# Sequence changes in a minibinder against a bacterial mobilisation domain-containing protein

The target is a bacterial mobilisation domain-containing protein.

Target sequence: MTNRFRNERIEIKLTKEEKEVFEKKMKLANCKTMSHFLRKCVLEKEIYVVDLEPFRNLQWLLSNATNNINQIAKATYTTGVIYKNEIESMNKQIEKLSKEILQIHSLLLNKSKESSGD

Starting minibinder sequence: QSLAELWQENNERLKKGGSEDEAAEAARQLLEAGRASGDDYEILLAKVMAQFLFQVVRFQQLANQ

Co-folded model of the target and the binder:
Amino acid sequence: MTNRFRNERIEIKLTKEEKEVFEKKMKLANCKTMSHFLRKCVLEKEIYVVDLEPFRNLQWLLSNATNNINQIAKATYTTGVIYKNEIESMNKQIEKLSKEILQIHSLLLNKSKESSGD
Amino acid sequence: QSLAELWQENNERLKKGGSEDEAAEAARQLLEAGRASGDDYEILLAKVMAQFLFQVVRFQQLANQ
């Protein structure tokens, strides 16, 4: 023990339910010890600094589209009409949001691949 | 089935005409898929996807008045 390469200690406290989940996942990963399992999860998985800017941008675009839809709904309720250019503008915003959602999903997949040692 | 594939199928269906109940069911499925992944980014993305589907339905209802 005193000659071990690993001689630093971390202690965590868990609820009973959390411990059961840890033990289940350790068994699914075919790990014999909790120490090995936890090291595998942390060291083999790259913890990237979360760049939340793409998600903030996506949330802003969604909020802007929601506000525009709300404004069109209020105007339509008052006037009884919706103009073609408003429909076209919102279609473009919705398609832009769709493309951004798919781009972020693709980035998540590529970060996993890049993290594995490119 | 990936989160993006589930969302795309529901988005294309709802764009052609869907109900709020259909959007709510798709949202529940997306949120469950996000949570089941255990990935914080997938969970965040699923939330945005769900909100997006409600706006798609609202817009289609306005456009069809």

Every structure and binding outcome here comes from prediction, and none has been measured.

## R58Y

The binder receives R58Y, and the predicted outcome is a decline in binding. In the parent sequence, meaning the best design so far, R58 on helix 3 rests against target I69 and hydrogen-bonds to target N70. The mutant cannot be placed reliably on the target. A rigid tyrosine may be unable to reproduce the reach of arginine's flexible, polar arm, and R58 stays.

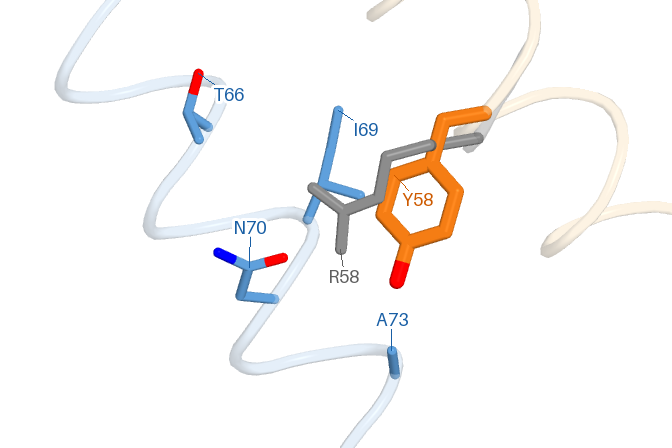
R58Y near target T66, I69, N70 and A73, with the old side chain in gray, the new one in orange and target residues in blue. Dashes in these pictures mark polar contacts in a single prediction; the text goes by what most predictions agree on, which may be fewer bonds.

## Q51F

Should Q51F be adopted, the target is predicted to be held more weakly. Binder Q51, on helix 3, lies against target L62. Phenylalanine might seem a natural partner for leucine, but no dependable bound arrangement emerges. The ring may be too bulky, or the site may favor a polar group. The change is dropped.

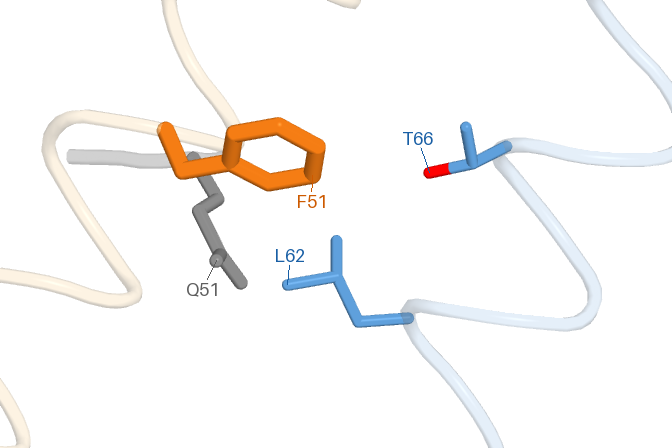
Q51F beside target L62 and T66.

## Y41F

Y41F is expected to leave binding about as it is. Early in binder helix 3, Y41 contacts target V50, F55 and L108. Phenylalanine keeps these partners and adds target L52, which suggests that the ring does the work on this hydrophobic patch and the hydroxyl is dispensable. The parent sequence keeps Y41.

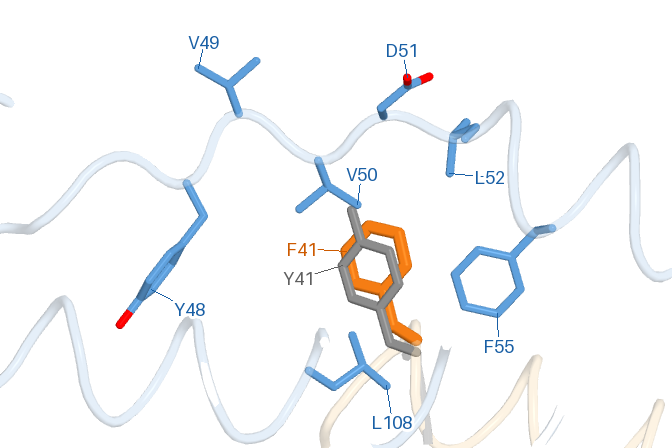
Y41F with target residues including V50, L52, F55 and L108.

## F52P

Per the model, F52P probably lowers affinity sharply. Binder F52 sits midway along helix 3, against target I94, L97 and I101, while the mutant has no trustworthy placement. Proline removes the aromatic ring and lacks the backbone NH needed for helical hydrogen bonding, so it plausibly damages both the contact and the helix that presents it. F52 is retained.

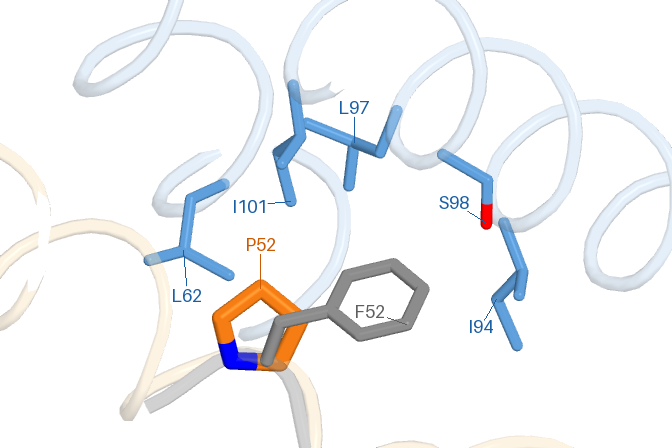
F52P laid onto the parent's pose, with target L62, I94, L97, S98 and I101.

## M49I

Against the parent sequence, M49I likely loses on predicted binding. M49, on binder helix 3, touches target I101, and the mutant's position is too uncertain to assign contacts. Both side chains are hydrophobic, so shape may be the difference: methionine is long and pliable, while isoleucine is shorter and branches near the backbone. M49 stays.

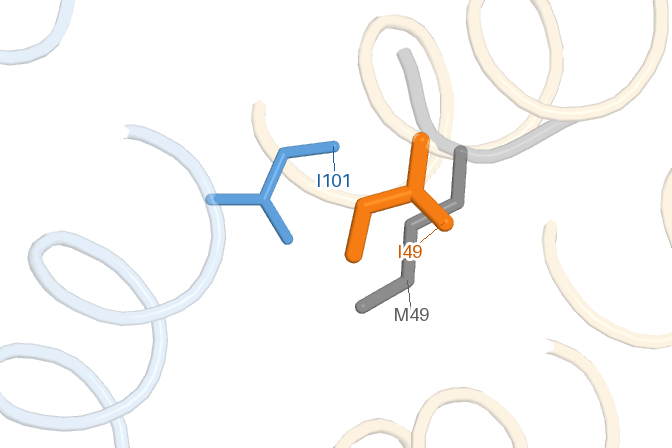
M49I next to target I101.

## L45I/R58E

Two changes are made to helix 3, L45I/R58E, and the computed result is weaker binding. Binder L45 nestles against target I104, H105 and L108, while binder R58 engages target I69 and N70. The mutant yields no reliable complex. Altered branching at 45 or the shorter, oppositely charged side chain at 58 could be responsible, and neither change is kept.

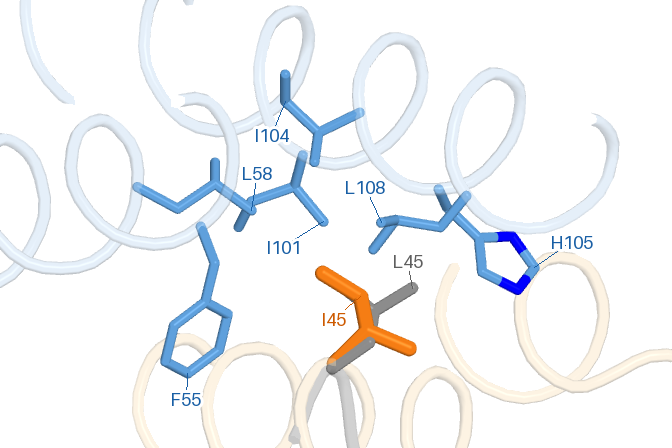
L45I among target F55, L58, I101, I104, H105 and L108.

## Q55L

With Q55L in place, the target is expected to be held more tightly. Glutamine at this helix 3 position contacts only target T66, whereas leucine reaches target L62, A65, T66, I69 and I94. These surroundings are mostly nonpolar, so a hydrocarbon side chain probably suits them better than an amide that needs hydrogen-bond partners. Farther along, binder L62 picks up target I72, and binder A63 meets target I87. Q55L enters the parent sequence.

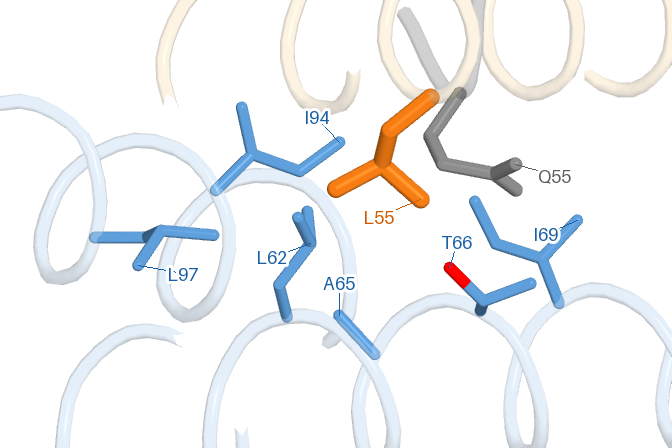
Q55L with target L62, A65, T66, I69, I94 and L97.

## L3Y

L3Y is expected to improve binding. On binder helix 1, L3 only grazes target H105, while tyrosine settles against it, perhaps because a flat ring offers histidine a broader surface. Elsewhere, binder L45 gains target I104 and binder V48 gains target L62, while binder R58 and A63 lose target I69 and I87, respectively. L3Y is carried forward with Q55L.

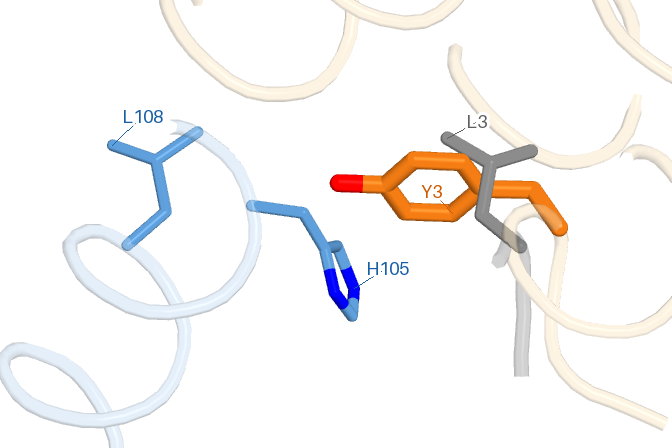
L3Y near target H105 and L108.

## D40I

According to the model, D40I probably boosts affinity. Neither side chain at this helix 3 position contacts the target consistently in this comparison, so direct contacts do not explain the gain. Binder Q51 gains target L62, and binder L62 trades target I87 for I82. Removing a charge or altering the local helix may help indirectly. D40I joins the parent sequence.

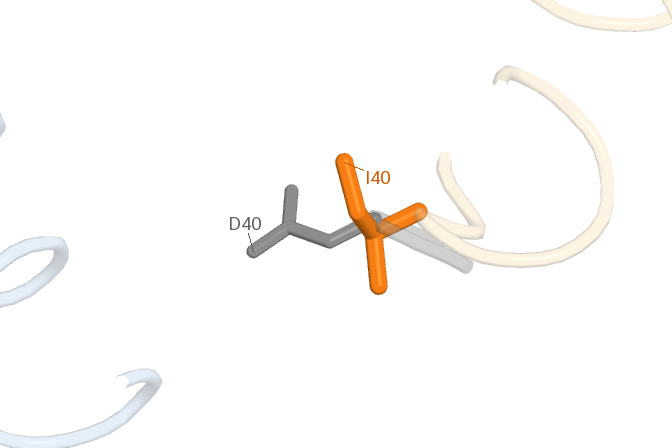
D40I, with no target residue close enough to be drawn.

## L44V

Compared with the parent sequence, L44V likely ties on predicted binding. Leucine and valine at this helix 3 position both lean on target F55. The smaller side chain apparently suffices for that contact but offers no advantage, so the change is not adopted.

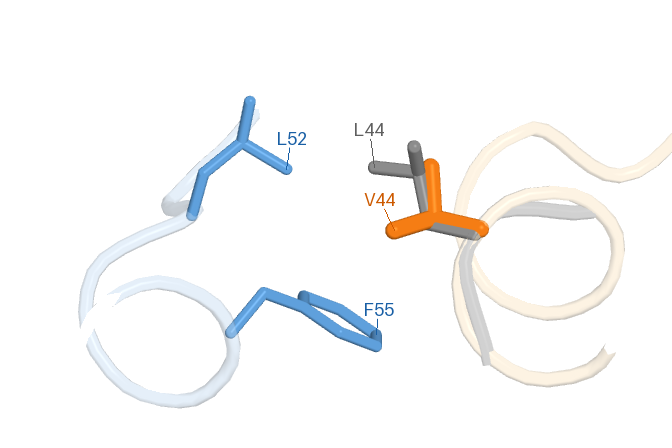
L44V beside target L52 and F55.

## Y3L/L44E

The binder receives Y3L/L44E, and the predicted outcome is an improvement in binding. Position 3 returns to leucine and gives up its steady contact with target H105. Binder E44 keeps the contact with target F55 and adds L52; its methylene groups may lie against these residues while its charge stays exposed to water.

Binder V48 also gains target F55, and binder Q51 forms hydrogen bonds to target S63 and the backbone of target Q59. Binder L45 and L62 lose target I104 and I82, respectively. Neither change is tested alone in this parent, so the credit belongs to the pair. The parent sequence now differs from the start by D40I/L44E/Q55L.

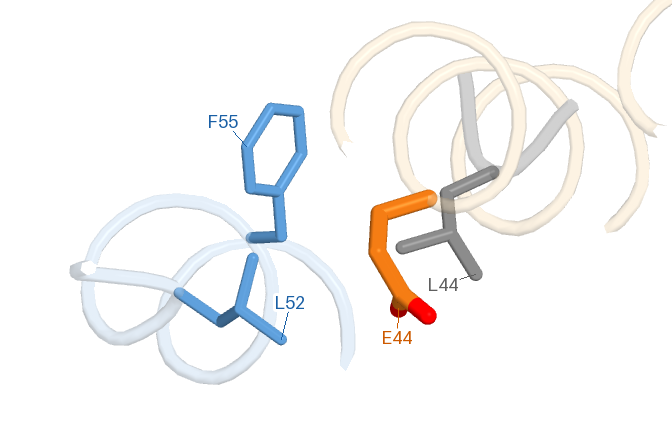
L44E beside target L52 and F55.

## F59W

Should F59W be adopted, the modelled hold on the target stays about the same. Binder F59, late in helix 3, contacts target I69, I87, M90, N91 and I94. Tryptophan keeps the hydrophobic partners, adds target I72 and hydrogen-bonds to target N91. However, binder L62 loses target I69 and I87 while gaining I82, so gains and losses may cancel. F59 remains.

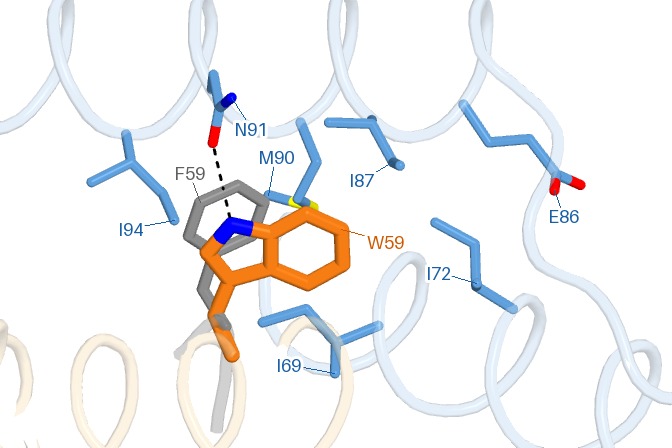
F59W with target residues including I69, I72, I87, M90, N91 and I94.

## W7Y

W7Y is expected to weaken binding. From binder helix 1, W7 covers target S98, I101 and L102. Tyrosine still meets the latter two and makes a hydrogen bond to the serine. That bond apparently does not make up for the broader surface of tryptophan's fused rings, and W7 is kept.

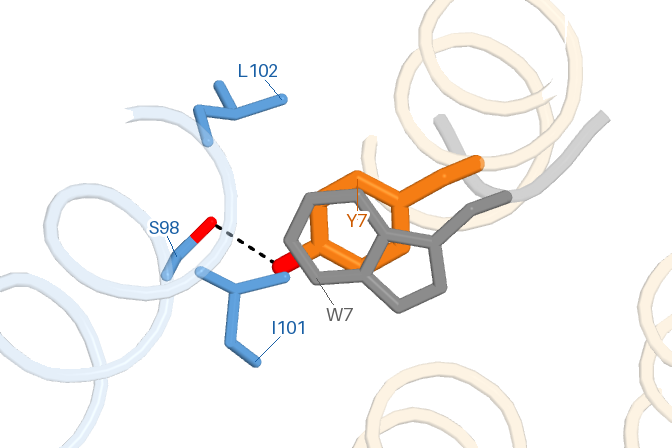
W7Y against target S98, I101 and L102.

## F52H

Per the model, F52H probably lowers affinity. In the current parent, binder F52 contacts target L62, I94, L97, S98 and I101. Histidine rests on only L97 and I101, with a hydrogen bond to S98. Binder Q51 loses its hydrogen bonds and binder V48 leaves target F55, though binder L62 gains target M90. A smaller, polar ring seems to fill this largely hydrophobic site poorly, and F52 stays.

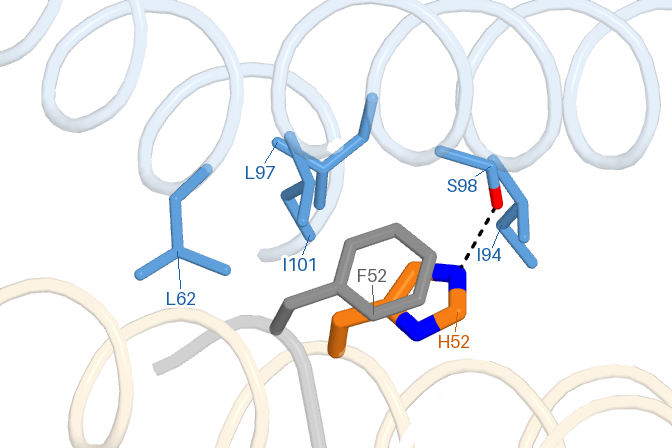
F52H among target L62, I94, L97, S98 and I101.

## E42R

Against the parent sequence, E42R likely draws level on computed binding. Binder E42, on helix 3, has no consistent target partner, and arginine merely brushes target L108, L109 and S112. Binder L45 regains target I104. The position appears too peripheral for a charge reversal to matter, and the parent is unchanged.

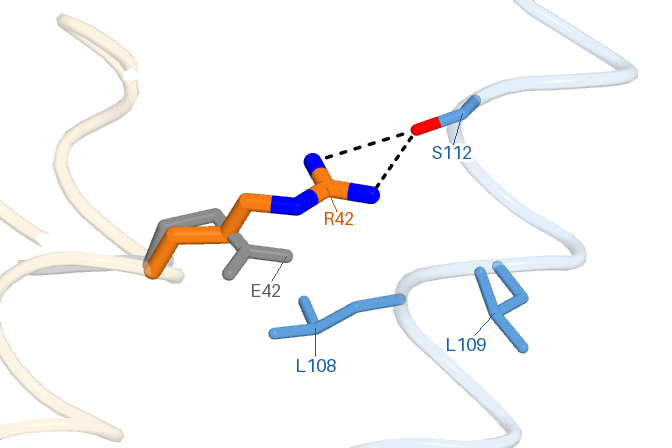
E42R near target L108, L109 and S112.

## V48W/F59S

The changes V48W/F59S are made in helix 3, and predicted binding declines. Binder V48 contacts target F55, L58, Q59 and I101, and tryptophan exchanges the last of these for target L62. Serine at 59 only skims target I69, M90, N91 and I94 and no longer reaches I87.

Among other shifts, binder L55 gains target L62, binder Y41 and E44 lose target L52, and binder Q51 loses its bond to the target Q59 backbone. Lost hydrophobic cover at 59 and crowding at 48 are both plausible causes that this mutant cannot separate. Both changes are dropped.

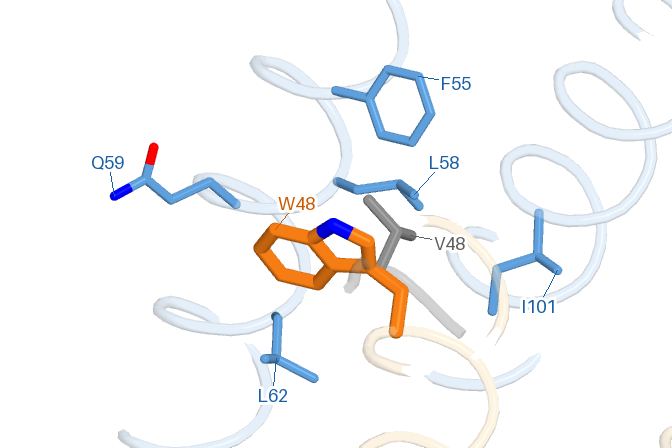
V48W with target F55, L58, Q59, L62 and I101.

## Y41A/F52I

If Y41A/F52I is adopted, the target is predicted to be held far more weakly. Alanine at binder position 41 keeps target L108 but loses L52 and F55. Isoleucine at binder position 52 keeps target L97 and I101 but loses L62, I94 and S98. Binder W7, E44 and V48 also shed contacts, while binder L45 and V56 gain some. Removing both rings probably leaves two hydrophobic patches underfilled, though each change's share is unknown. Neither is kept.

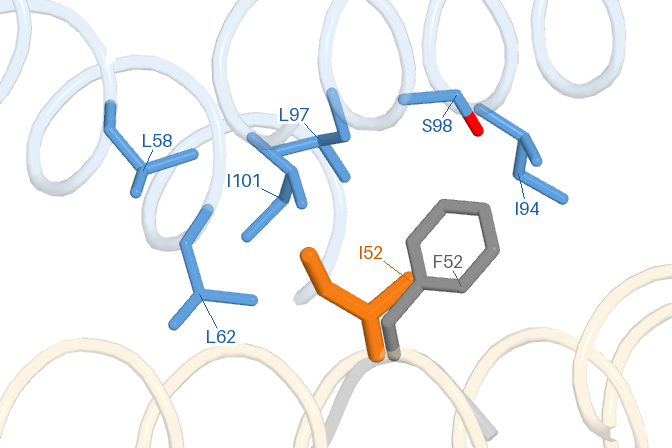
F52I among target L58, L62, I94, L97, S98 and I101.

## I40W

I40W is expected to weaken binding. In the current parent, binder I40 does touch target L52, whereas tryptophan meets target V50 instead. Binder Q51 loses its hydrogen bonds and binder F59 loses target I69, while binder L62 gains target I82. The bulky ring may shift how helix 3 is seated along its length. I40 stays.

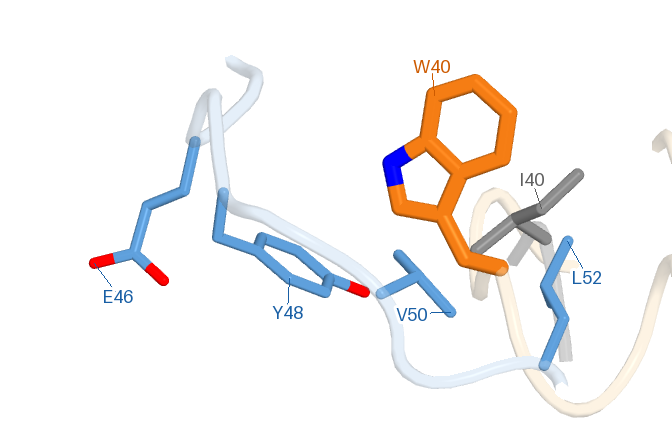
I40W near target E46, Y48, V50 and L52.

## D40I/L44E/Q55L and the target's preferences

The best design overall carries D40I/L44E/Q55L. It is predicted to bind far better than the start, and its interface is modelled with confidence.

Final sequence: QSLAELWQENNERLKKGGSEDEAAEAARQLLEAGRASGDIYEIELAKVMAQFLFLVVRFQQLANQ

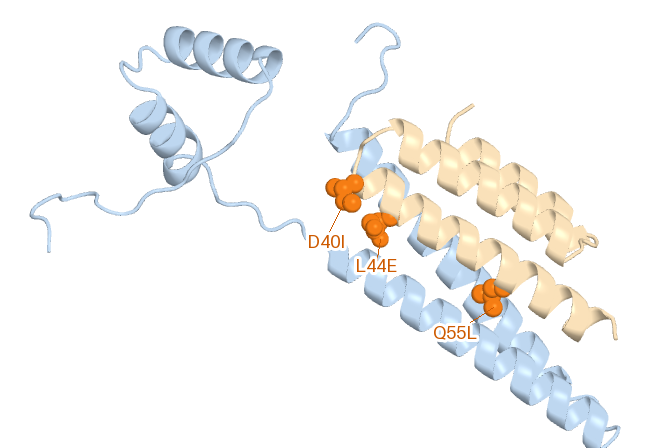
The whole final complex, with the target in pale blue, the binder in pale orange and side chains that differ from the start as orange spheres.

The predictions favor a long, mostly hydrophobic face on binder helix 3, supported from helix 1 by W7 against target I101 and L102. Aromatic side chains appear to anchor that face: tyrosine or phenylalanine at 41, phenylalanine at 52, and phenylalanine or tryptophan at 59. Between them, leucine is preferred to glutamine at 55, and methionine to isoleucine at 49.

Polar side chains are favored where they find partners, with binder Q51 bonding to target Q59 and S63, and binder R58 to target N70. Binder position 40 does better with isoleucine than with aspartate or tryptophan. Positions 42 and 44 are more tolerant, and glutamate at 44 is supported only as part of a paired change.

The predictions argue against proline or histidine at binder position 52, a smaller ring at 7, and aromatic replacements for Q51 or R58. They also disfavor the paired changes that strip away aromatic anchors. A new hydrogen bond is no assurance of better predicted binding, especially when it costs hydrophobic contact.